# Substitutions in a minibinder designed against LacA

The target was galactose-6-phosphate isomerase subunit LacA from Bacillales.

Target sequence: MKIAIGSDVNGLTLKNHLKSHLENMDYDVLNVTSNEEYDLFDAATNVSKAITDEEADRGIVIDAYGVGSSIVANKYEGIICANVADEHSAKMTVAHNNSSIITLGSEIIGEILAAKICEAFVKADYDGGRHQIRVDMVNKMC

Starting binder sequence: RIRELYGITPDEERIGLRLLELDEAGDTAEFDRVYRAALARIGSIRRIYIIVRAMMLASGRRWQ

This is the structural model for those sequences.
Amino acid sequence: MKIAIGSDVNGLTLKNHLKSHLENMDYDVLNVTSNEEYDLFDAATNVSKAITDEEADRGIVIDAYGVGSSIVANKYEGIICANVADEHSAKMTVAHNNSSIITLGSEIIGEILAAKICEAFVKADYDGGRHQIRVDMVNKMC
Amino acid sequence: RIRELYGITPDEERIGLRLLELDEAGDTAEFDRVYRAALARIGSIRRIYIIVRAMMLASGRRWQ
């Protein structure tokens, strides 16, 4: 599984921590915001494009609160993204919504919780079944 | 009563109950096959969603 990760300046420290954490778990992690000049719009765009271009399977975007990045990512066709602040939401948004991207707020959660959230996100599997009907409806919106 | 509110036909009810049975069993491969066949016949994803949700609520199953 390949993971795209990006942030604005507010998420930079947390992004670097999470990239190393996931690499220590043997995930292939692509940093799509390699300098400090990216804003949340660019970060969410770059992660979304990595997913739609099949360069990554899942994505993580960090900004100050996570909410702006989720709004941007959800504008891309084929992207289902959730802003999350707990492990259960991270797991369930994959399991029930087939979300390919989560967003995190560096001002909302600390490094220990963020690492646990990302673990839950990357380990979770999509359940399919009845959820596919709603996922198809969502994907036709844009 | 929910079936009456949405005008669910006997054929649509049969499809919805079958999809619920497969979902409950965790048979995602057969669920997808039946869902896609129903979509080809009905022509509306939204209609199938209404049908399945109506059957779930009518059965007293917990939503979520």

All structures and effects on binding described here came from computational prediction and are presumably reasonable estimates, but none was measured.

## 1. Y35L/Q64W

Y35L/Q64W scored below the starting design, which remained the baseline. In binder helix 3, Y35 had packed against target I133 and D136 and hydrogen-bonded to D136. Leucine touched target Q132 and I133 but had no hydroxyl to offer the aspartate. At the binder's C terminus, W64 kept the backbone hydrogen bond to target R130, leaving the lost D136 interaction as the likelier cost.

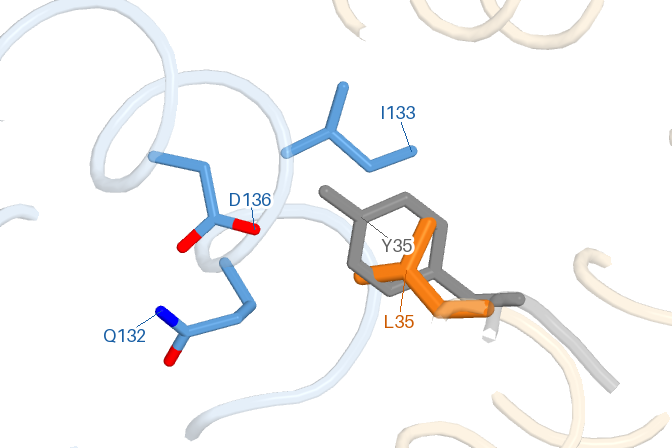
Y35L beside target Q132, I133 and D136, with the old side chain in gray, the new one in orange and target residues in blue. Only one of the repeated predictions is pictured each time, with dashes for its possible hydrogen bonds; some don't hold up in repeat predictions, and the text doesn't count them.

## 2. F31S/I45Y/M56D

F31S/I45Y/M56D was predicted to impair binding severely, and no reliable complex was obtained. Binder F31 (helix 3) had rested on target G129, R130 and I133, I45 (helix 4) on target I133, D136, M137 and K140, and M56 (helix 4) on target R130. Serine and aspartate probably stripped nonpolar surface from around R130, while tyrosine added bulk farther along the site. Their separate effects could not be resolved.

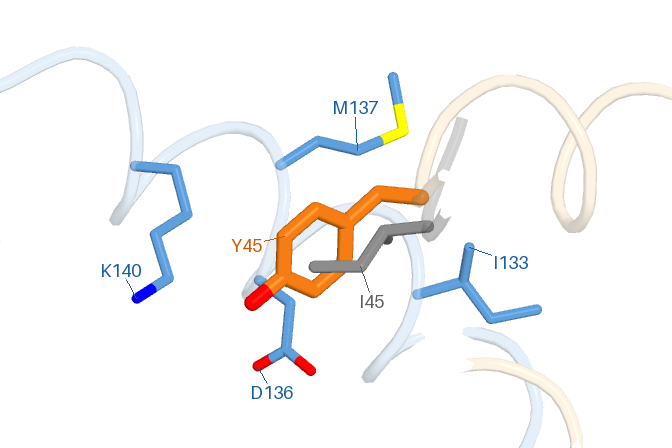
I45Y with target I133, D136, M137 and K140.

## 3. I45V/I48K

The predicted effect of I45V/I48K was strongly negative. The variant had no well-defined binding mode. In binder helix 4, valine shortened the side chain lying against target I133, D136, M137 and K140, and lysine replaced an isoleucine that had only grazed target I133. A charge beside this hydrophobic residue may have been poorly accommodated, although the pair did not isolate that effect.

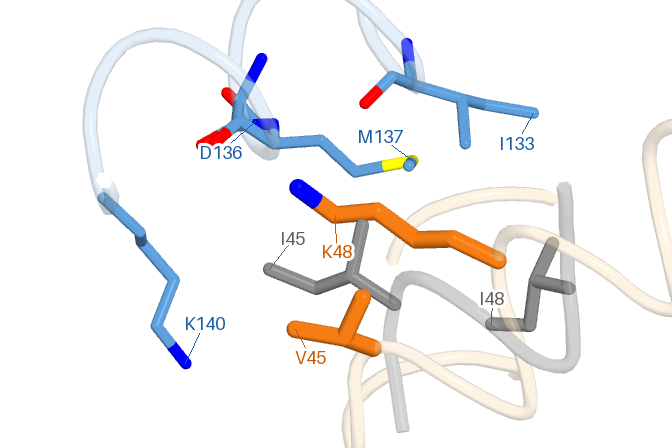
I45V/I48K, superimposed on the baseline pose, with target I133, D136, M137 and K140.

## 4. D23N/T28V/Y35R

D23N/T28V/Y35R scored far below the baseline and could not be placed reliably on the target. D23, in binder helix 2, had packed against target R130, paired with its charge and hydrogen-bonded to its backbone. Neutral asparagine could not form that salt bridge. Y35R also removed the ring covering target I133 and D136, whereas binder T28 had only brushed target D127 and G129. The changes at 23 and 35 were thus the more plausible causes.

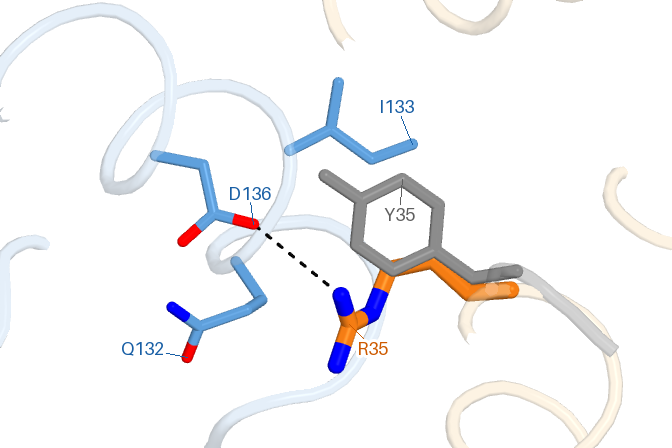
Y35R with target Q132, I133 and D136.

## 5. R46E/W63Y

R46E/W63Y was predicted to improve binding and became the baseline. In binder helix 4, R46 had made only marginal contact with target M137, whereas glutamate formed a salt bridge with target K140. In the binder's C-terminal loop, W63 had lacked a stable partner, but tyrosine packed against target R130 and hydrogen-bonded to its backbone. Either new interaction could have contributed.

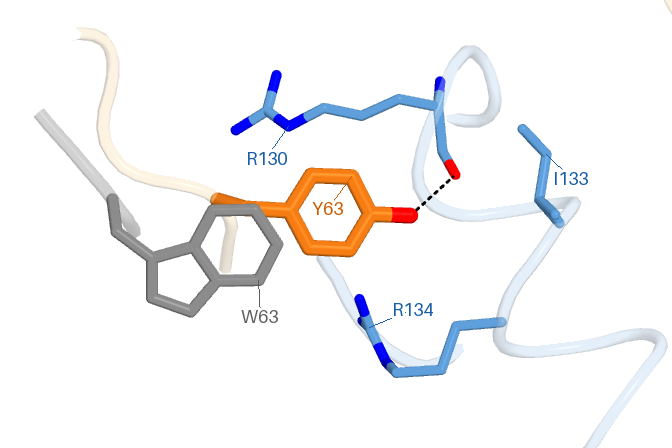
W63Y with target R130, I133 and R134.

## 6. F31L/R36V

Predicted affinity was much lower for F31L/R36V, whose position on the target was uncertain. Both substitutions lay in binder helix 3. Leucine replaced the ring packed against target G129 and R130, and valine removed the salt bridge from binder R36 to target D136. A flat aromatic face may suit the exposed backbone at a glycine better than a branched chain does, but the lost polar contact could also have mattered.

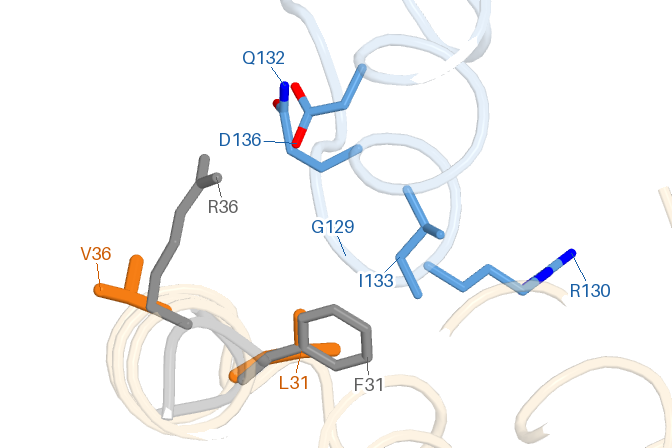
F31L/R36V with target G129, R130, Q132, I133 and D136.

## 7. I45S/Y49H

I45S/Y49H was computed to be highly unfavorable. Binder I45 had packed against target D136 and M137, which serine barely reached. One turn along helix 4, Y49 had covered target I133 and M137, and histidine retained only M137. Binder E46 gained contact with that methionine, but binder D23 lost its hydrogen bond to the target R130 backbone. Smaller, more polar residues on this hydrophobic patch appeared to loosen even distant parts of the interface.

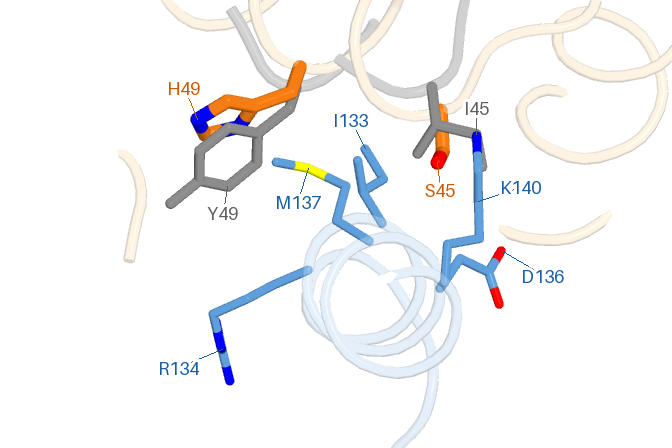
I45S/Y49H with target I133, R134, D136, M137 and K140.

## 8. I45Y/Y49E

I45Y/Y49E scored below the baseline. Binder Y45 kept the packing on target D136 and M137 and extended it to K140, while binder E49 still lay against target I133 and M137. Lost contacts therefore did not explain the result. Placing a carboxylate on nonpolar side chains may have carried a desolvation cost, or the ring at 45 may have fitted less well.

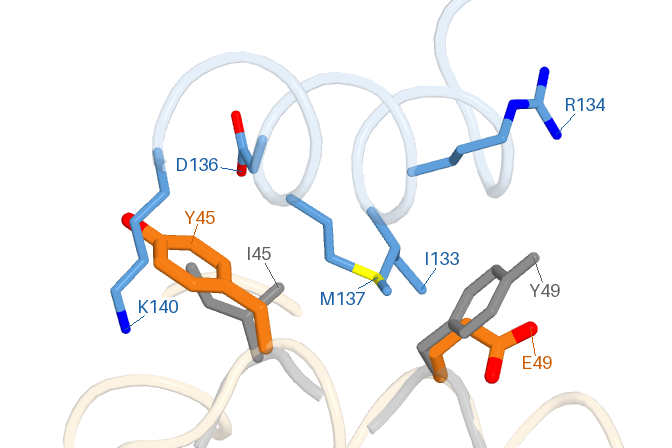
I45Y/Y49E with target I133, R134, D136, M137 and K140.

## 9. F31L/Y49L

F31L/Y49L had a strongly negative predicted effect and yielded no dependable model of the complex. The binder lost the rings that had covered target G129 and R130 (F31) and target I133 and M137 (Y49). Because leucine is also hydrophobic, the result suggested that size or shape mattered at one or both positions.

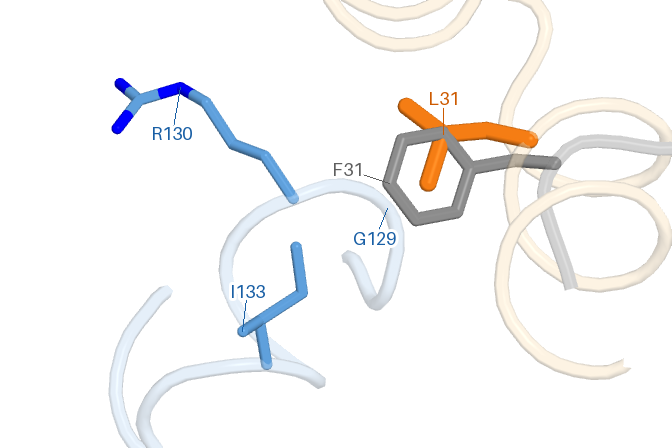
F31L with target G129, R130 and I133.

## 10. D23S/T28I/E46I

Predicted affinity fell sharply with D23S/T28I/E46I. Binder S23 still packed against target R130 and hydrogen-bonded to its backbone, but the salt bridge was gone. Binder I46 likewise gave up the salt bridge to target K140 and only grazed M137. Binder I28 remained at the fringe of the target's D127–G129 loop, and new packing of binder I45 on K140 did not compensate. The loss of charge pairing was the most likely explanation.

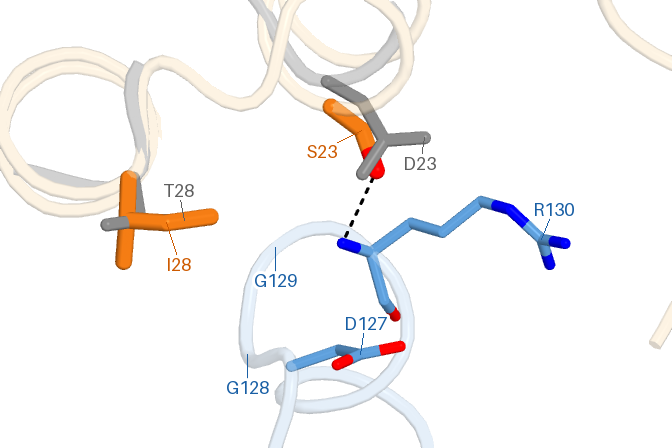
D23S/T28I with target D127, G128, G129 and R130.

## 11. F31W/E46R/Y49A

F31W/E46R/Y49A scored far below the baseline, with no consistent docking arrangement. Tryptophan enlarged the binder's ring at target G129 and R130, arginine put a like charge where binder E46 had paired with target K140, and alanine removed most of the side chain covering target I133 and M137. With these changes combined, tolerance of a larger ring at 31 could not be judged.

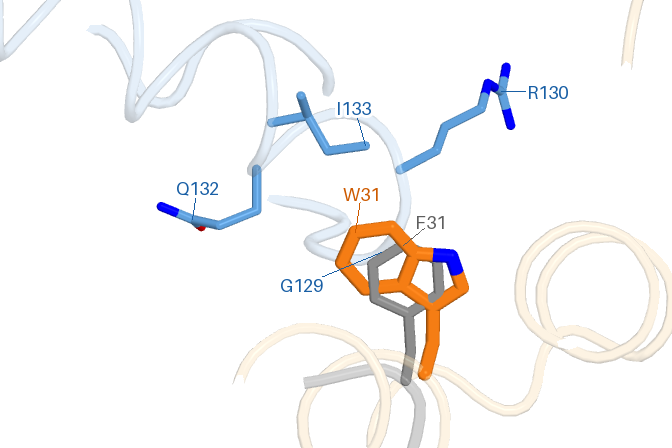
F31W with target G129, R130, Q132 and I133.

## 12. Y63F/Q64I

Y63F/Q64I left predicted affinity essentially unchanged, and the baseline was retained. Without the hydroxyl, binder F63 lost the hydrogen bond to the target R130 backbone and no longer packed steadily. The backbone of binder Q64 had hydrogen-bonded to target H131 and R134, whereas that of I64 bonded to R130. The tail seemed able to trade one arrangement for another, suggesting that the Y63 contacts were not essential.

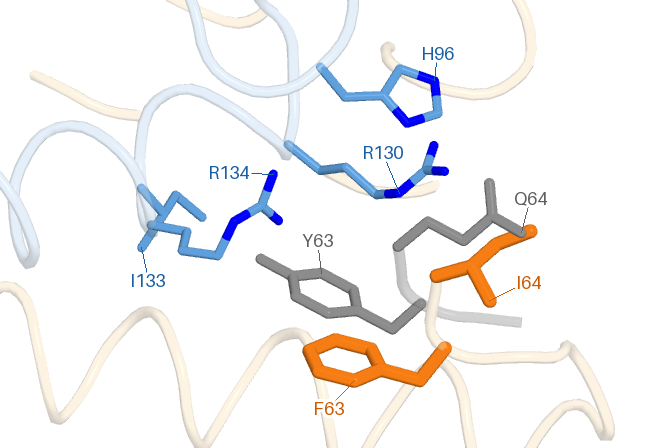
Y63F/Q64I with target H96, R130, I133 and R134.

## 13. F31R/R36H/Y49V

F31R/R36H/Y49V was predicted to impair binding greatly, and the binder's placement became unreliable. Arginine introduced a positive charge where binder F31 had packed on target G129 and the positively charged R130. Histidine, being mostly neutral, was unlikely to preserve the salt bridge from binder position 36 to target D136, and valine offered less coverage of target I133 and M137 than Y49. Any of these could have contributed.

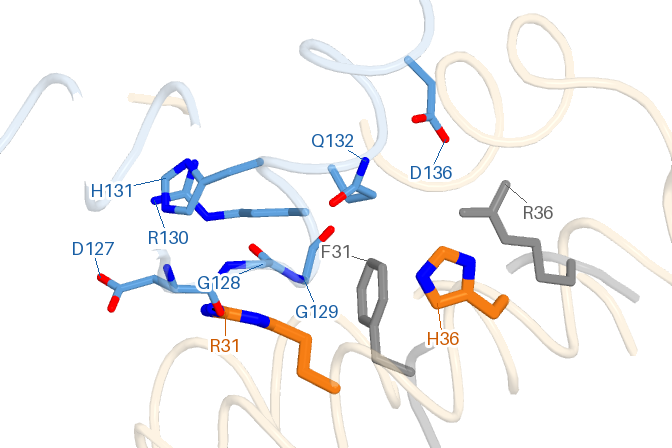
F31R/R36H with target D127, G128, G129, R130, H131, Q132 and D136.

## 14. E21A/G26R

E21A/G26R scored above the baseline and replaced it. Binder G26, in the loop between helices 2 and 3, had made no stable contact, but arginine reached target D127 and packed against it, bringing a positive charge near the carboxylate. Position 21, in binder helix 2, had no steady target contact before or after. G26R was the more evident source of the gain, although it was not tested alone.

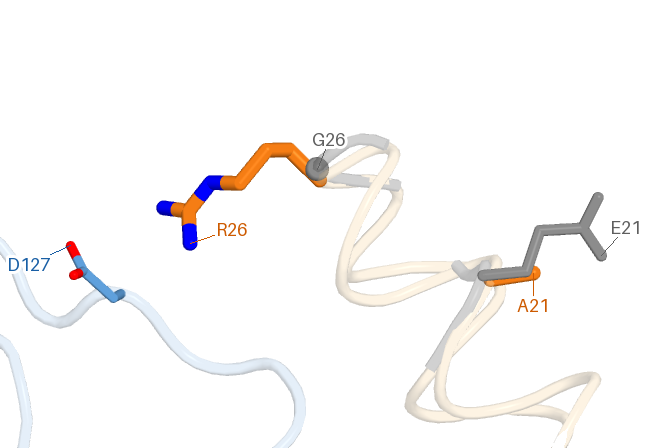
E21A/G26R with target D127.

## 15. E13D/I45V/A58E

The predicted effect of E13D/I45V/A58E was positive, and all three substitutions were carried forward. Binder V45 packed on target I133 and M137, where isoleucine had contacted D136 and M137. Binder Y35 gained packing on target Q132, and the Y63 backbone gained a hydrogen bond to target R130, consistent with slight reseating. Binder positions 13 (helix 2) and 58 (helix 4) formed no lasting target contacts. Valine was tolerated here, pointing to I48K as the likelier liability in variant 3.

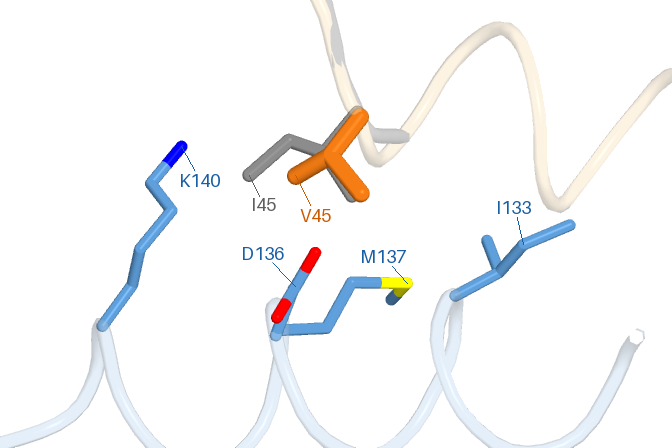
I45V with target I133, D136, M137 and K140.

## 16. R36Y/I50T/R53L

R36Y/I50T/R53L was computed to be favorable and was adopted as the baseline. Binder Y36 hydrogen-bonded to target D136 in place of the arginine's salt bridge, so a neutral donor apparently sufficed there. Positions 50 and 53, in binder helix 4, had no stable target partner in either design. The contacts alone did not explain the gain.

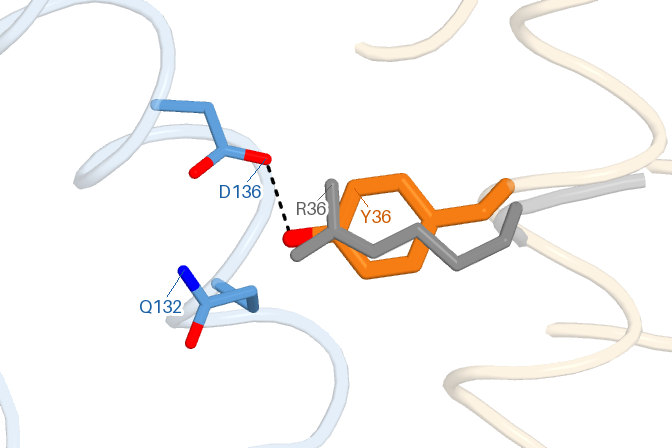
R36Y with target Q132 and D136.

## 17. Y35E/Q64G

Y35E/Q64G had a far lower predicted affinity and no well-supported bound structure. Binder Y35 had packed on target Q132, I133 and D136 and hydrogen-bonded to D136. Glutamate removed the ring and probably repelled that aspartate. Binder Q64 had bonded to target H96 through its backbone, which glycine could in principle still do, making Y35E the more likely cause.

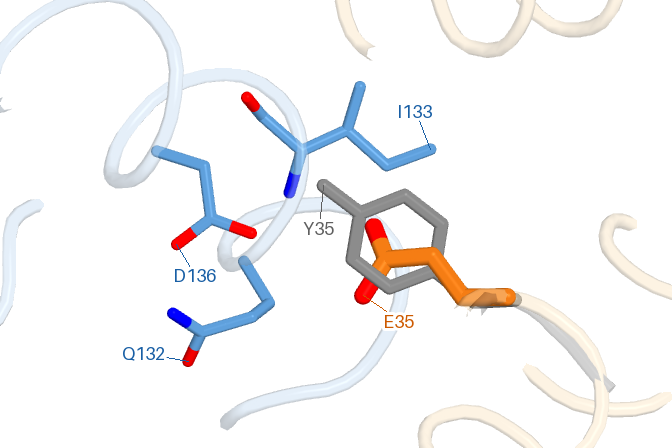
Y35E, superimposed on the baseline pose, with target Q132, I133 and D136.

## 18. Y35E/M56L

Y35E/M56L also scored far below the baseline, again without a trustworthy complex. Leucine replaced the flexible binder methionine lying against target R130, a fairly conservative exchange. The similar result with a different accompanying substitution strengthened the inference that glutamate at binder position 35 was poorly suited to target I133 and D136. The effect of M56L itself remained unknown.

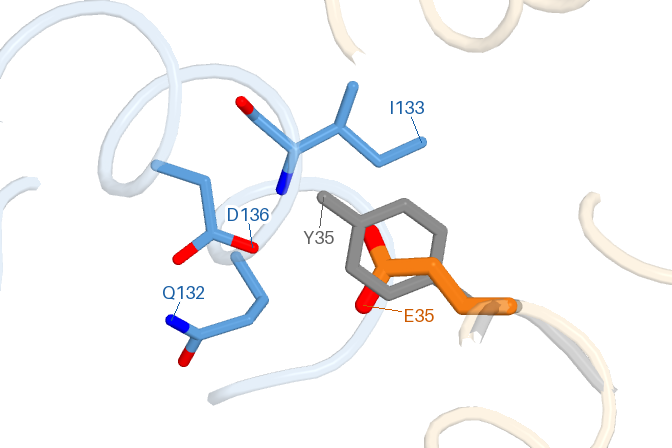
Y35E, overlaid on the baseline pose, with target Q132, I133 and D136.

## 19. V45A/E46L

V45A/E46L was computed to be strongly unfavorable, and the baseline stood. Binder V45 had packed against target I133 and M137, which alanine barely reached. L46 lost the salt bridge to target K140 and only brushed M137, and binder I48 ceased to pack on target I133. This end of helix 4 appeared to lose both nonpolar and electrostatic support.

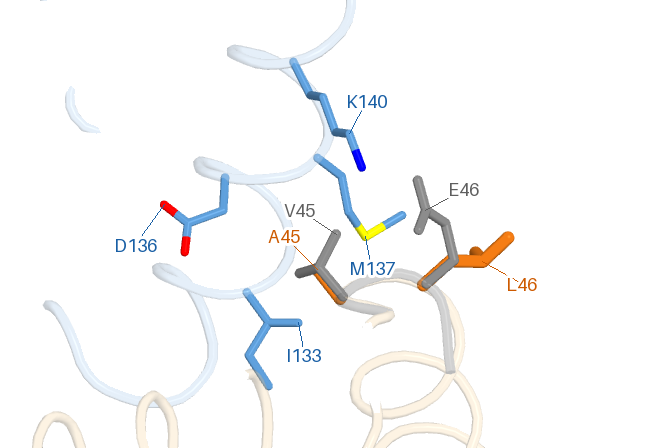
V45A/E46L with target I133, D136, M137 and K140.

## Final design and preferences of the target

The best design was variant 16, which scored far above the starting binder and had a confidently predicted interface. It carried E13D/E21A/G26R/R36Y/I45V/R46E/I50T/R53L/A58E/W63Y.

Final binder sequence: RIRELYGITPDEDRIGLRLLALDEARDTAEFDRVYYAALARIGSVERIYTIVLAMMLESGRRYQ

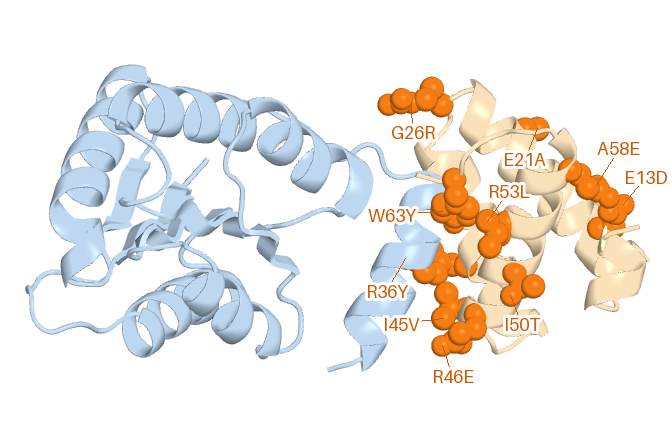
The final complex, with the target in pale blue, the binder in pale orange and side chains that differ from the start as orange spheres.

The predictions favored a hydrophobic center over target I133 and M137, bordered by complementary polar groups. Because substitutions were always combined, individual preferences remained inferences. Aromatic residues were favored at binder positions 31, 35 and 49: F31 covered target G129, R130 and I133, Y35 spanned Q132, I133 and D136, and Y49 covered I133 and M137. Every variant that altered one of these rings scored lower. Binder position 45 suited a medium-sized branched residue, valine or isoleucine, supported by nonpolar I48, while M56 lay against target R130.

Around this center, the predictions favored acidic residues at binder positions 23 and 46, opposite target R130 and K140, and arginine at 26, which formed a salt bridge with target D127 in the final model. Target D136 was best served by hydrogen-bond donors, tyrosine at binder position 35 and tyrosine or arginine at 36. The binder's tail contacted target H96, R130 and R134 but appeared more permissive.

The changes to avoid, according to the predictions, were shrinking or charging the residues over target I133 and M137, replacing the binder's interface rings, placing a carboxylate beside target D136, and removing the acidic partners of target R130 and K140.